# Edits to a minibinder against a SiaC family protein

The target is a SiaC family regulatory phosphoprotein domain-containing protein from Bacteroidales, possibly a single domain of it.

Target sequence: MILSPLSHPLHLLPTEDEPEVLLDKESNIFRFTGKSMPEDPGKVFTPVMDWVSEYVKSPNPSTCIEFKMDYYNSSTARFFVEMLELFEDIHGKDSDIKILWYYHVDDVVIQERGEDLQAVISLPFEFIIYT

Starting binder sequence: QSPLEILKKGAGGMTKKTLMEAFDEADDAINYPFYKIKEEEEEEEEGLSEEEVEERRRRRREAKMEAQDVLMDYFFKNLREIKEANQ

The predicted pose of the binder on its target:
Amino acid sequence: MILSPLSHPLHLLPTEDEPEVLLDKESNIFRFTGKSMPEDPGKVFTPVMDWVSEYVKSPNPSTCIEFKMDYYNSSTARFFVEMLELFEDIHGKDSDIKILWYYHVDDVVIQERGEDLQAVISLPFEFIIYT
Amino acid sequence: QSPLEILKKGAGGMTKKTLMEAFDEADDAINYPFYKIKEEEEEEEEGLSEEEVEERRRRRREAKMEAQDVLMDYFFKNLREIKEANQ
């Protein structure tokens, strides 16, 4: 019996304008890092959206999603909302979801961007300062 | 009239689908002028120094990023209003 099309992690390597994305169900790792201003957002984010869409059908009991962004643009923000809404649908039912939002102590903009998401996404956020 | 003016007006009666459509159109409008300006810039860059070319390209990138930041602010404002109205 084939249990899931998610037998392998999704690991998108960073480029100058594209983030590192690591999504691995078996290791329970869900991480977005770096800078995101892709010229073709669909090429970057369609595979991620496909992965997440399958994951939420049979999620781990606890899912911690980490964001450690240096910068991201409007198209990335739109994608983050769309993706996190999939997690909203399962939170407290099939998985307990938590968002870890990392921001550098000197980066007020990234802190504010996390607060923008928090205001529109009904998931628990934890804001983590780093130096 | 423009997608950005729709977003500035606010979400009174706007669905999330309509918001996403206005956002996508506004995002495209931001990219479209820069695409045309880039082609004209490349023609104007003939004969310029590497330093002059880099400075002009930097200014274009900065202008685009500023426009995207504004779009992002209106996006979250409208989305928040839609979610509050659906409470």

All structures are computed rather than measured, so every effect on binding is a prediction.

Variant 1. D27E/R80K ranks about level with the starting design, which remains the current lead. In binder helix 2, E27 keeps the hydrogen bond that D27 makes to target S74 and also reaches target S75. In helix 4, R80 only grazes the target, whereas K80 forms a salt bridge with target D116 and rests against A119 and V120. Binder K83 loses its salt bridge to target E88, which may offset these additions.

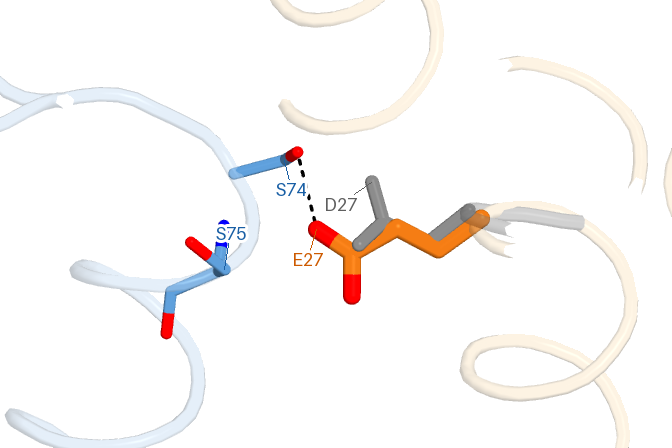
D27E beside target S74 and S75, with the old side chain in gray, the new one in orange and target residues in blue. Each close-up shows one of several predicted models, with close polar atoms joined by dashes; the description keeps to bonds found in a majority of the models.

Variant 2. D69N/L71A/L79K ranks far lower than the current lead, and no reliable complex is predicted. All three edits lie in helix 4, where D69 pairs with target R113, L71 touches target S74, and L79 lies against target V81 and V120. Neutralizing the aspartate, shortening one leucine and putting a charge in place of the other could each be costly, but their effects cannot be separated.

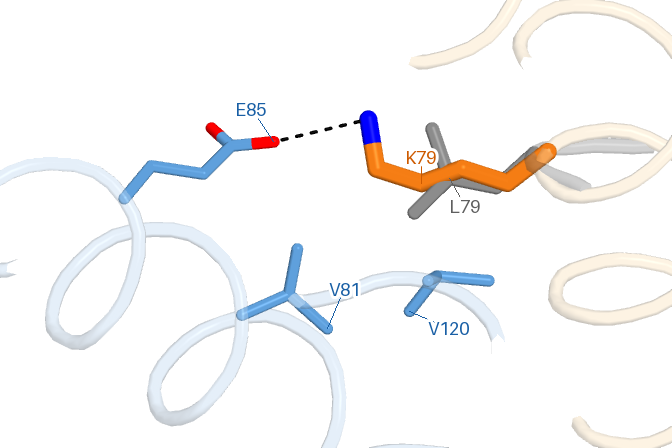
L79K with target V81, E85 and V120.

Variant 3. F75Y/F76A/L79M also falls far lower, with its placement on the target uncertain. In the current lead, binder F75 covers target R78 and V81, while F76 sits among target A77, V81, D116, L117 and V120. Alanine could fill little of that largely nonpolar site, making F76A a plausible cause, although the accompanying edits alter the same hydrophobic face of helix 4.

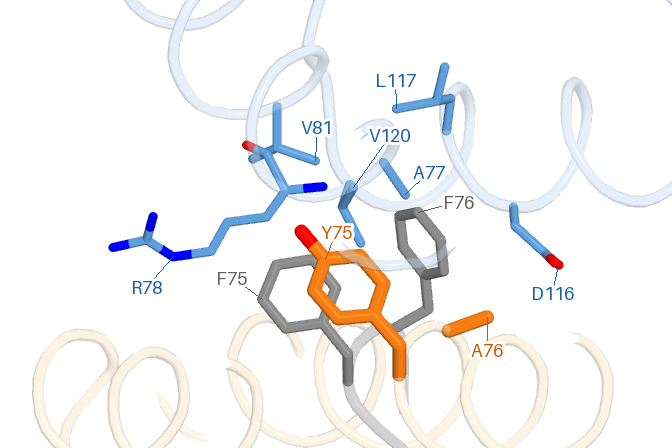
F76A and F75Y with target A77, R78, V81, D116, L117 and V120.

Variant 4. D24W/M72Y/K83H ranks lower. Binder W24 still lies against target R78 but cannot keep the aspartate's salt bridge. Tyrosine at 72 adds a hydrogen bond to target D116 while giving up the methionine's contacts with target Y72 and N73, and neighboring binder D73 loses its pairing with target R113. H83 touches target V120 but lacks the lysine's bridges to E85 and E88. The shared loss of charge pairs probably outweighs the gains.

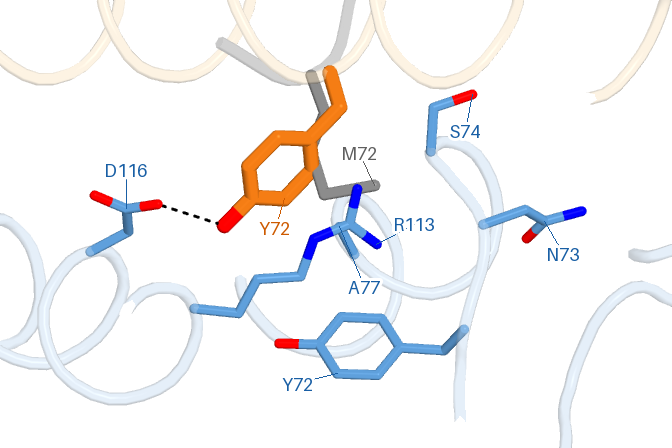
M72Y with target Y72, N73, S74, A77, R113 and D116.

Variant 5. With Q68R/F76M, the binder ranks far lower and has no dependable docked position. In the current lead, Q68 in helix 4 only brushes target Y71, N73 and S74, whereas F76 is central to the interface. Methionine is hydrophobic but lacks the broad, rigid ring, so it may fill the site poorly. A penalty from the new arginine is also possible.

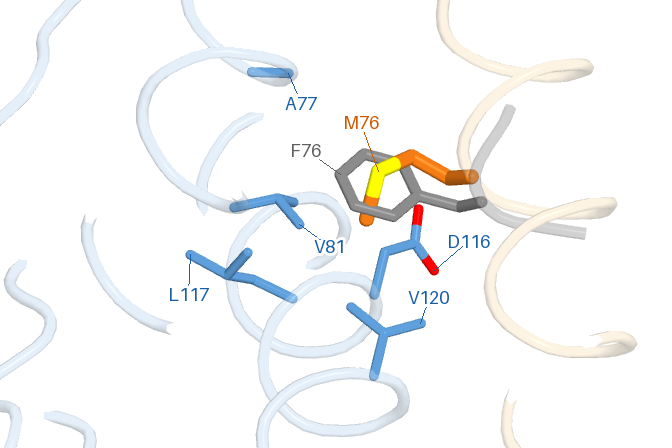
F76M with target A77, V81, D116, L117 and V120.

Variant 6. D69Q/F76R ranks far lower, again without a trustworthy model of the complex. Glutamine removes the charge that binder D69 offers target R113. Arginine at 76 might in principle pair with target D116, but it would bring a charge close to target V81, L117 and V120. The three failed replacements of F76 suggest a need for the ring, though each comes with other edits.

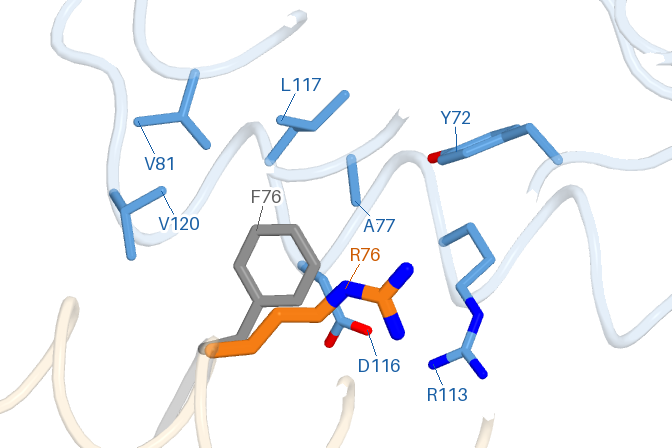
F76R, with the variant laid onto the earlier design's pose, near target A77, V81, D116, L117 and V120.

Variant 7. F23R/D24G/L71Y ranks far lower than the current lead. Binder R23 keeps the phenylalanine's contacts with target S74 and R78 and adds a hydrogen bond to S74, but it places a positive charge beside R78 just as G24 removes the salt bridge to that residue. Glycine may also weaken helix 2. Binder Y71 makes no lasting contact, and binder F75 and F76 both come away from target V81, suggesting a disturbance that extends to the hydrophobic center.

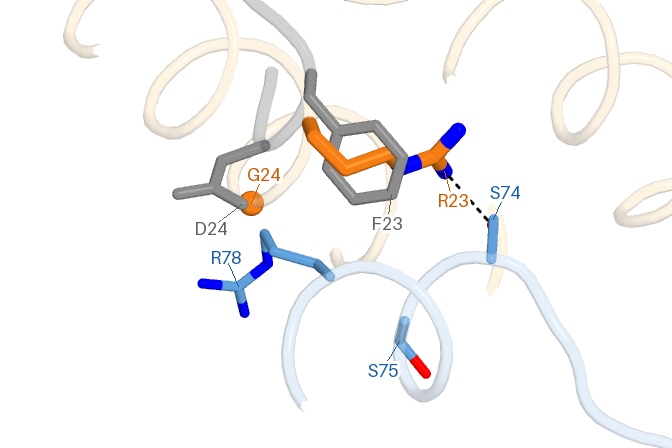
F23R and D24G with target S74, S75 and R78.

Variant 8. K16R/M72I/E84K ranks higher and becomes the current lead. In helix 2, R16 preserves the lysine's salt bridge with target E85. Binder I72 keeps the methionine's contacts with target N73, S74, A77 and R113, though not Y72, and its less flexible side chain may suit this spot. Binder Q68 replaces L71 against target S74, and F76 loses touch with target A77. Position 84 has no stable contact before or after, although reversing its charge could favor the approach to an acidic target surface. No single edit can be credited.

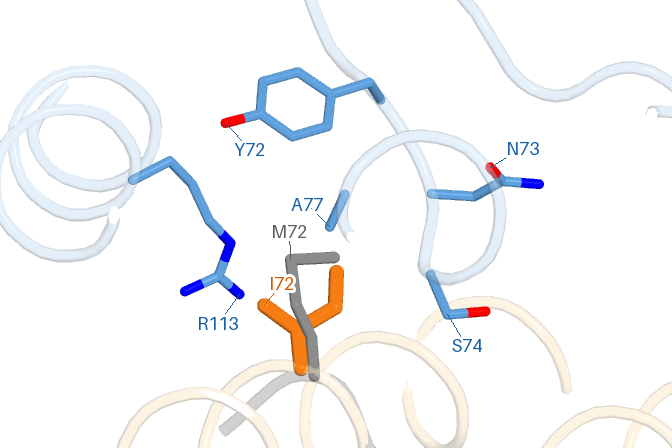
M72I with target Y72, N73, S74, A77 and R113.

Variant 9. M65Y/Q68S/K83W ranks lower than the new lead. In helix 4, Y65 retains the methionine's contact with target Y71 but loses target M37, while S68 forms hydrogen bonds to target S74. W83 rests on target V120 without the lysine's hydrogen bond to that backbone or its salt bridges to target E85 and E88. As in variant 4, an aromatic side chain appears to be a poor substitute beside these glutamates.

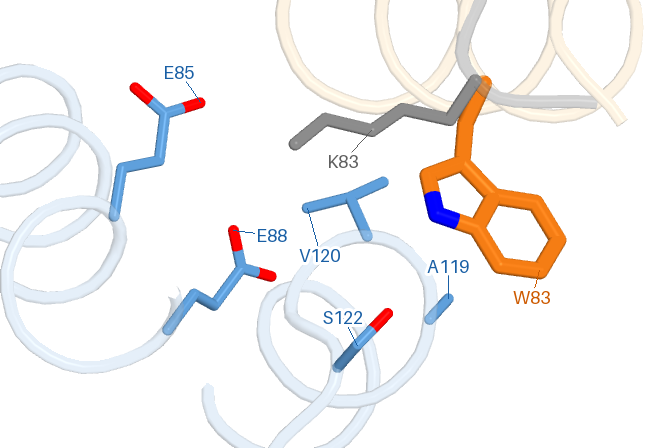
K83W with target E85, E88, A119, V120 and S122.

Variant 10. D27H/K83M drops far lower in the ranking. Binder H27 hardly reaches target S74 and S75, so the aspartate's hydrogen bond disappears. M83 keeps only the nonpolar contact with target V120. Binder Q68 gains hydrogen bonds to target S74, but these apparently do not make up for the polar contacts lost on both helices.

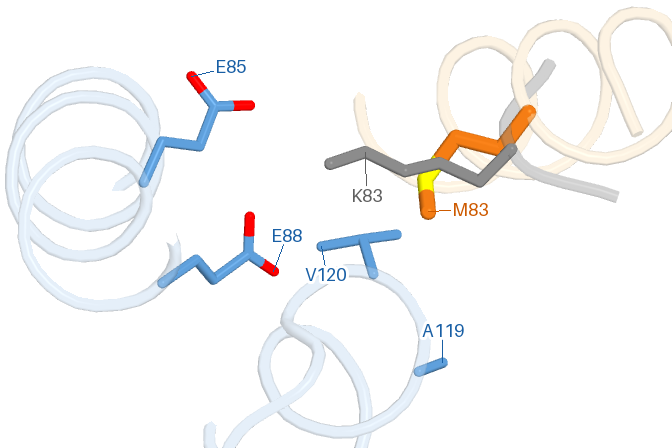
K83M with target E85, E88, A119 and V120.

Variant 11. M20F/A22L ranks higher, and both edits, which lie in helix 2, pass into the current lead. Binder F20 keeps the methionine's contact with target R78 and extends to target E82. A flat ring can lie well against the long side chains of arginine and glutamate, which may explain the gain. Position 22 makes no consistent target contact as either residue, but leucine could help by stabilizing the binder's fold.

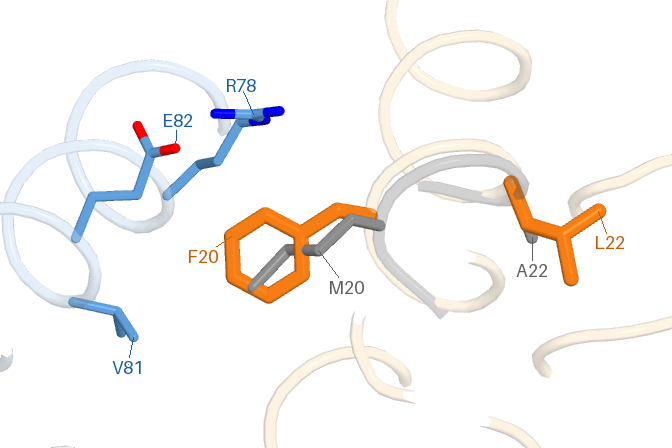
M20F and A22L with target R78, V81 and E82.

Variant 12. R16E/Q68F/L71Y ranks lower than the current lead. Binder E16 turns the salt bridge with target E85 into a close approach of like charges, the most evident liability. F68 trades the glutamine's contact with target S74 for M37 and N73, and binder position 71 remains marginal. Binder F23 and D24 also stop packing against target R78, so helix 2 may be less well seated.

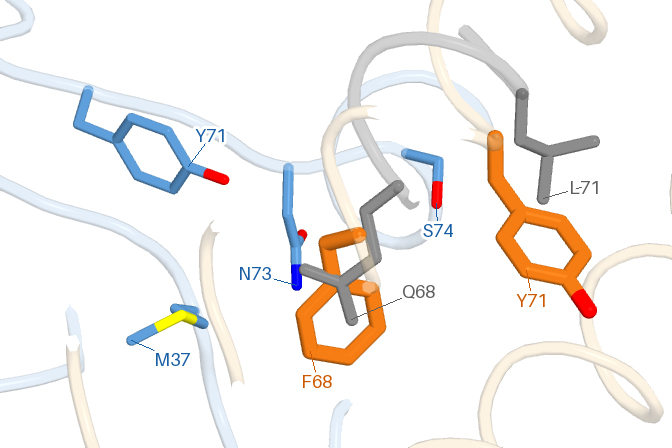
Q68F and L71Y with target M37, Y71, N73 and S74.

Variant 13. The pair D27I/R80K ranks lower. Binder I27 touches target S74 and S75, but its side chain cannot accept the hydrogen bond that aspartate does. K80 keeps the arginine's contacts with target A119 and V120 and adds a salt bridge to D116. Binder M65 separates from target M37, and binder F75 from target R78. Since R80K brings no net penalty in variant 1, D27I is the likelier cause.

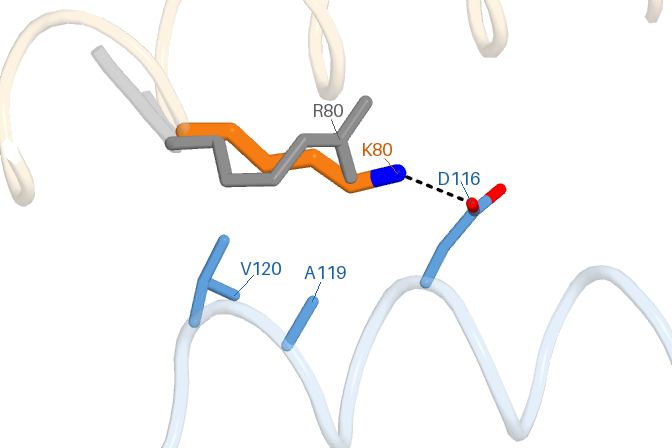
R80K with target D116, A119 and V120.

Variant 14. L4F/L79R ranks lower. Position 4, in helix 1, stays clear of the target. Binder R79 keeps the leucine's contact with target V120 but leaves V81 and forms a salt bridge with target E85, while binder K83 loses its own bridge to that glutamate. The arginine thus seems to sacrifice hydrophobic packing for a charge pair that the binder already supplies.

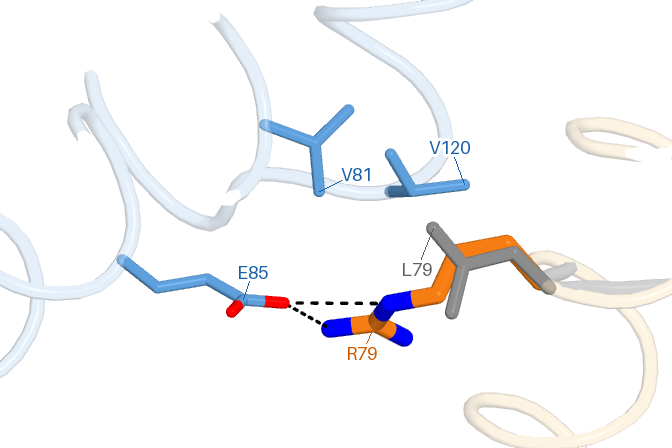
L79R with target V81, E85 and V120.

Variant 15. L79R/R80K ranks far lower, and the prediction settles on no credible complex. In the current lead, these adjacent binder residues both touch target V120, with L79 also meeting V81 and R80 meeting A119. Changing both may unsettle this end of helix 4, but the contacts do not explain why the drop exceeds that of variant 14.

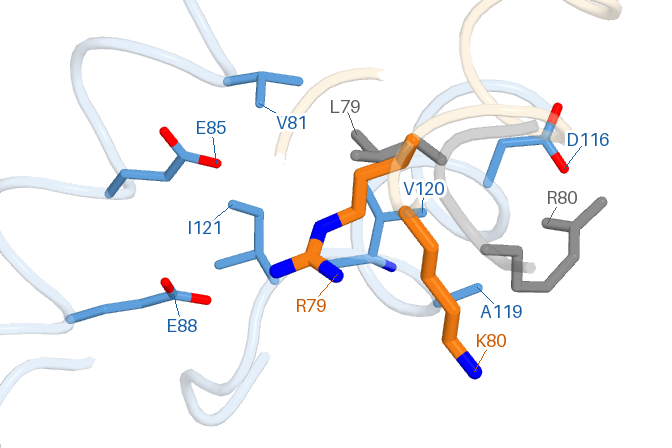
L79R and R80K with target V81, E85, E88, D116, A119, V120 and I121.

Variant 16. E43A/R80K leaves the ranking essentially unchanged, and the current lead stays. Position 43, in helix 3, is away from the interface. Binder K80 again bridges to target D116 while touching A119 and V120, and binder R61 picks up target D17 and M37, though it also nears the like charge of target K35. As in variant 1, extra salt bridges bring no clear predicted benefit.

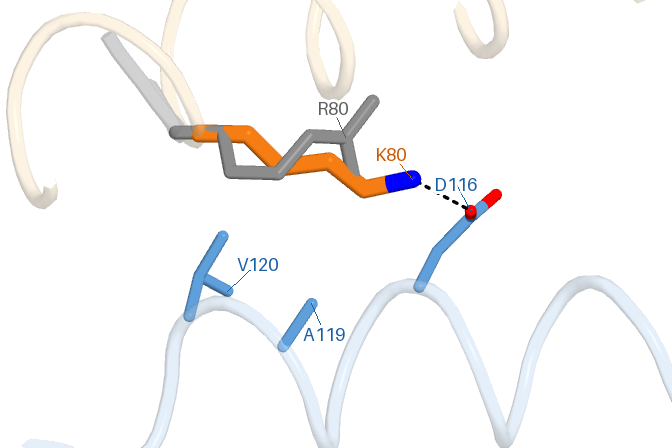
R80K with target D116, A119 and V120.

Variant 17. D27I/R61K ranks lower. Position 61, in helix 4, has no persistent target contact with either side chain. Binder I27 again replaces the hydrogen bond to target S74 with packing against S74 and S75. As in variant 13, binder Q68 gains hydrogen bonds to target S74 and binder M65 loses target M37. The same result with a different partner edit strengthens the case against isoleucine at 27.

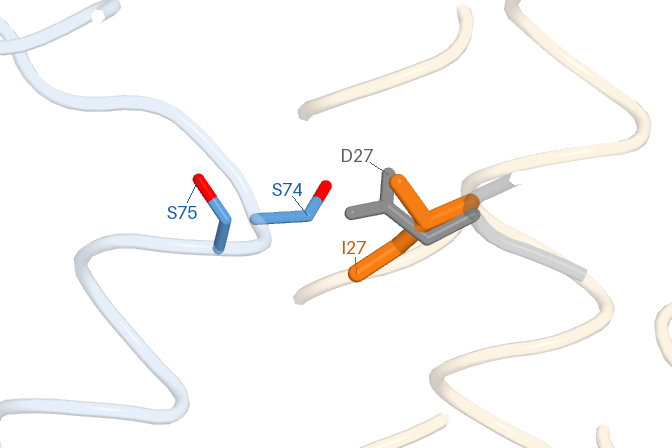
D27I with target S74 and S75.

Variant 18. A11P/R61K/L79R ranks lower than the current lead. Binder position 11 lies in a loop away from the target, while K61 here pairs with target D17 and touches M37. Binder R79 repeats the exchange seen in variant 14, leaving target V81 and taking over the bridge to target E85 from binder K83. Every variant containing L79R ranks lower, which points to leucine as the better fit.

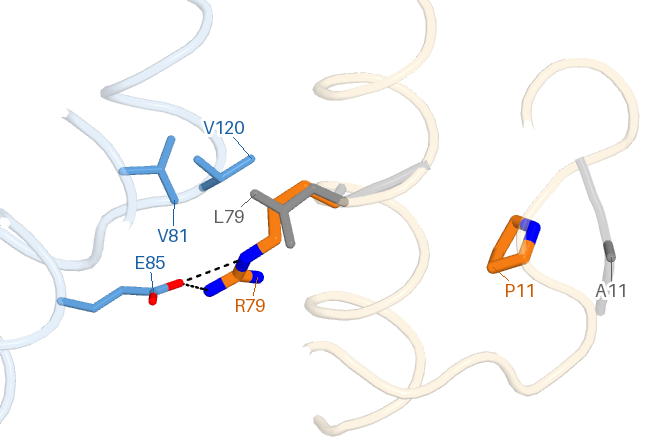
L79R and A11P with target V81, E85 and V120.

The best design overall is variant 11, which carries K16R/M20F/A22L/M72I/E84K. It ranks far higher than the starting design, and its interface is predicted with confidence.

Final binder sequence: QSPLEILKKGAGGMTRKTLFELFDEADDAINYPFYKIKEEEEEEEEGLSEEEVEERRRRRREAKMEAQDVLIDYFFKNLREIKKANQ

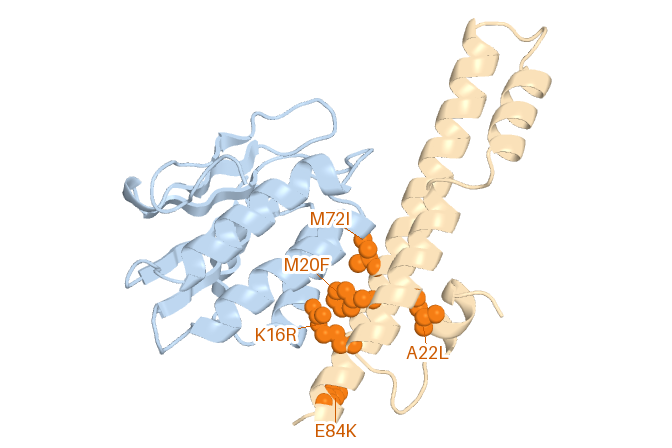
The whole final complex, with the target in pale blue, the binder in pale orange and the side chains that differ from the start as orange spheres.

The predictions favor a binder that presents a hydrophobic center on helices 2 and 4, although these preferences are inferred from combined edits. Binder F76 and L79 cover the target patch around V81 and V120, with F76 also reaching L117. Phenylalanines at binder positions 20, 23 and 75 lie against target R78, and the branched I72 fits by target S74, A77 and R113. Variants that shrink F76, exchange its ring for a flexible chain, or put a charge at 23, 76 or 79 all rank lower.

Around this center, the predictions favor matched polar partners: acidic binder D24 for target R78, acidic D69 and D73 for target R113, and basic R16 and K83 for target E85. Binder position 27 appears to need a side chain that hydrogen-bonds to target S74, with aspartate or glutamate preferred over isoleucine or histidine. Position 80 seems to accept arginine or lysine. The changes to avoid are an acid at 16, an uncharged residue at 24 or 83, and any new salt bridge gained at the expense of packing against target V81.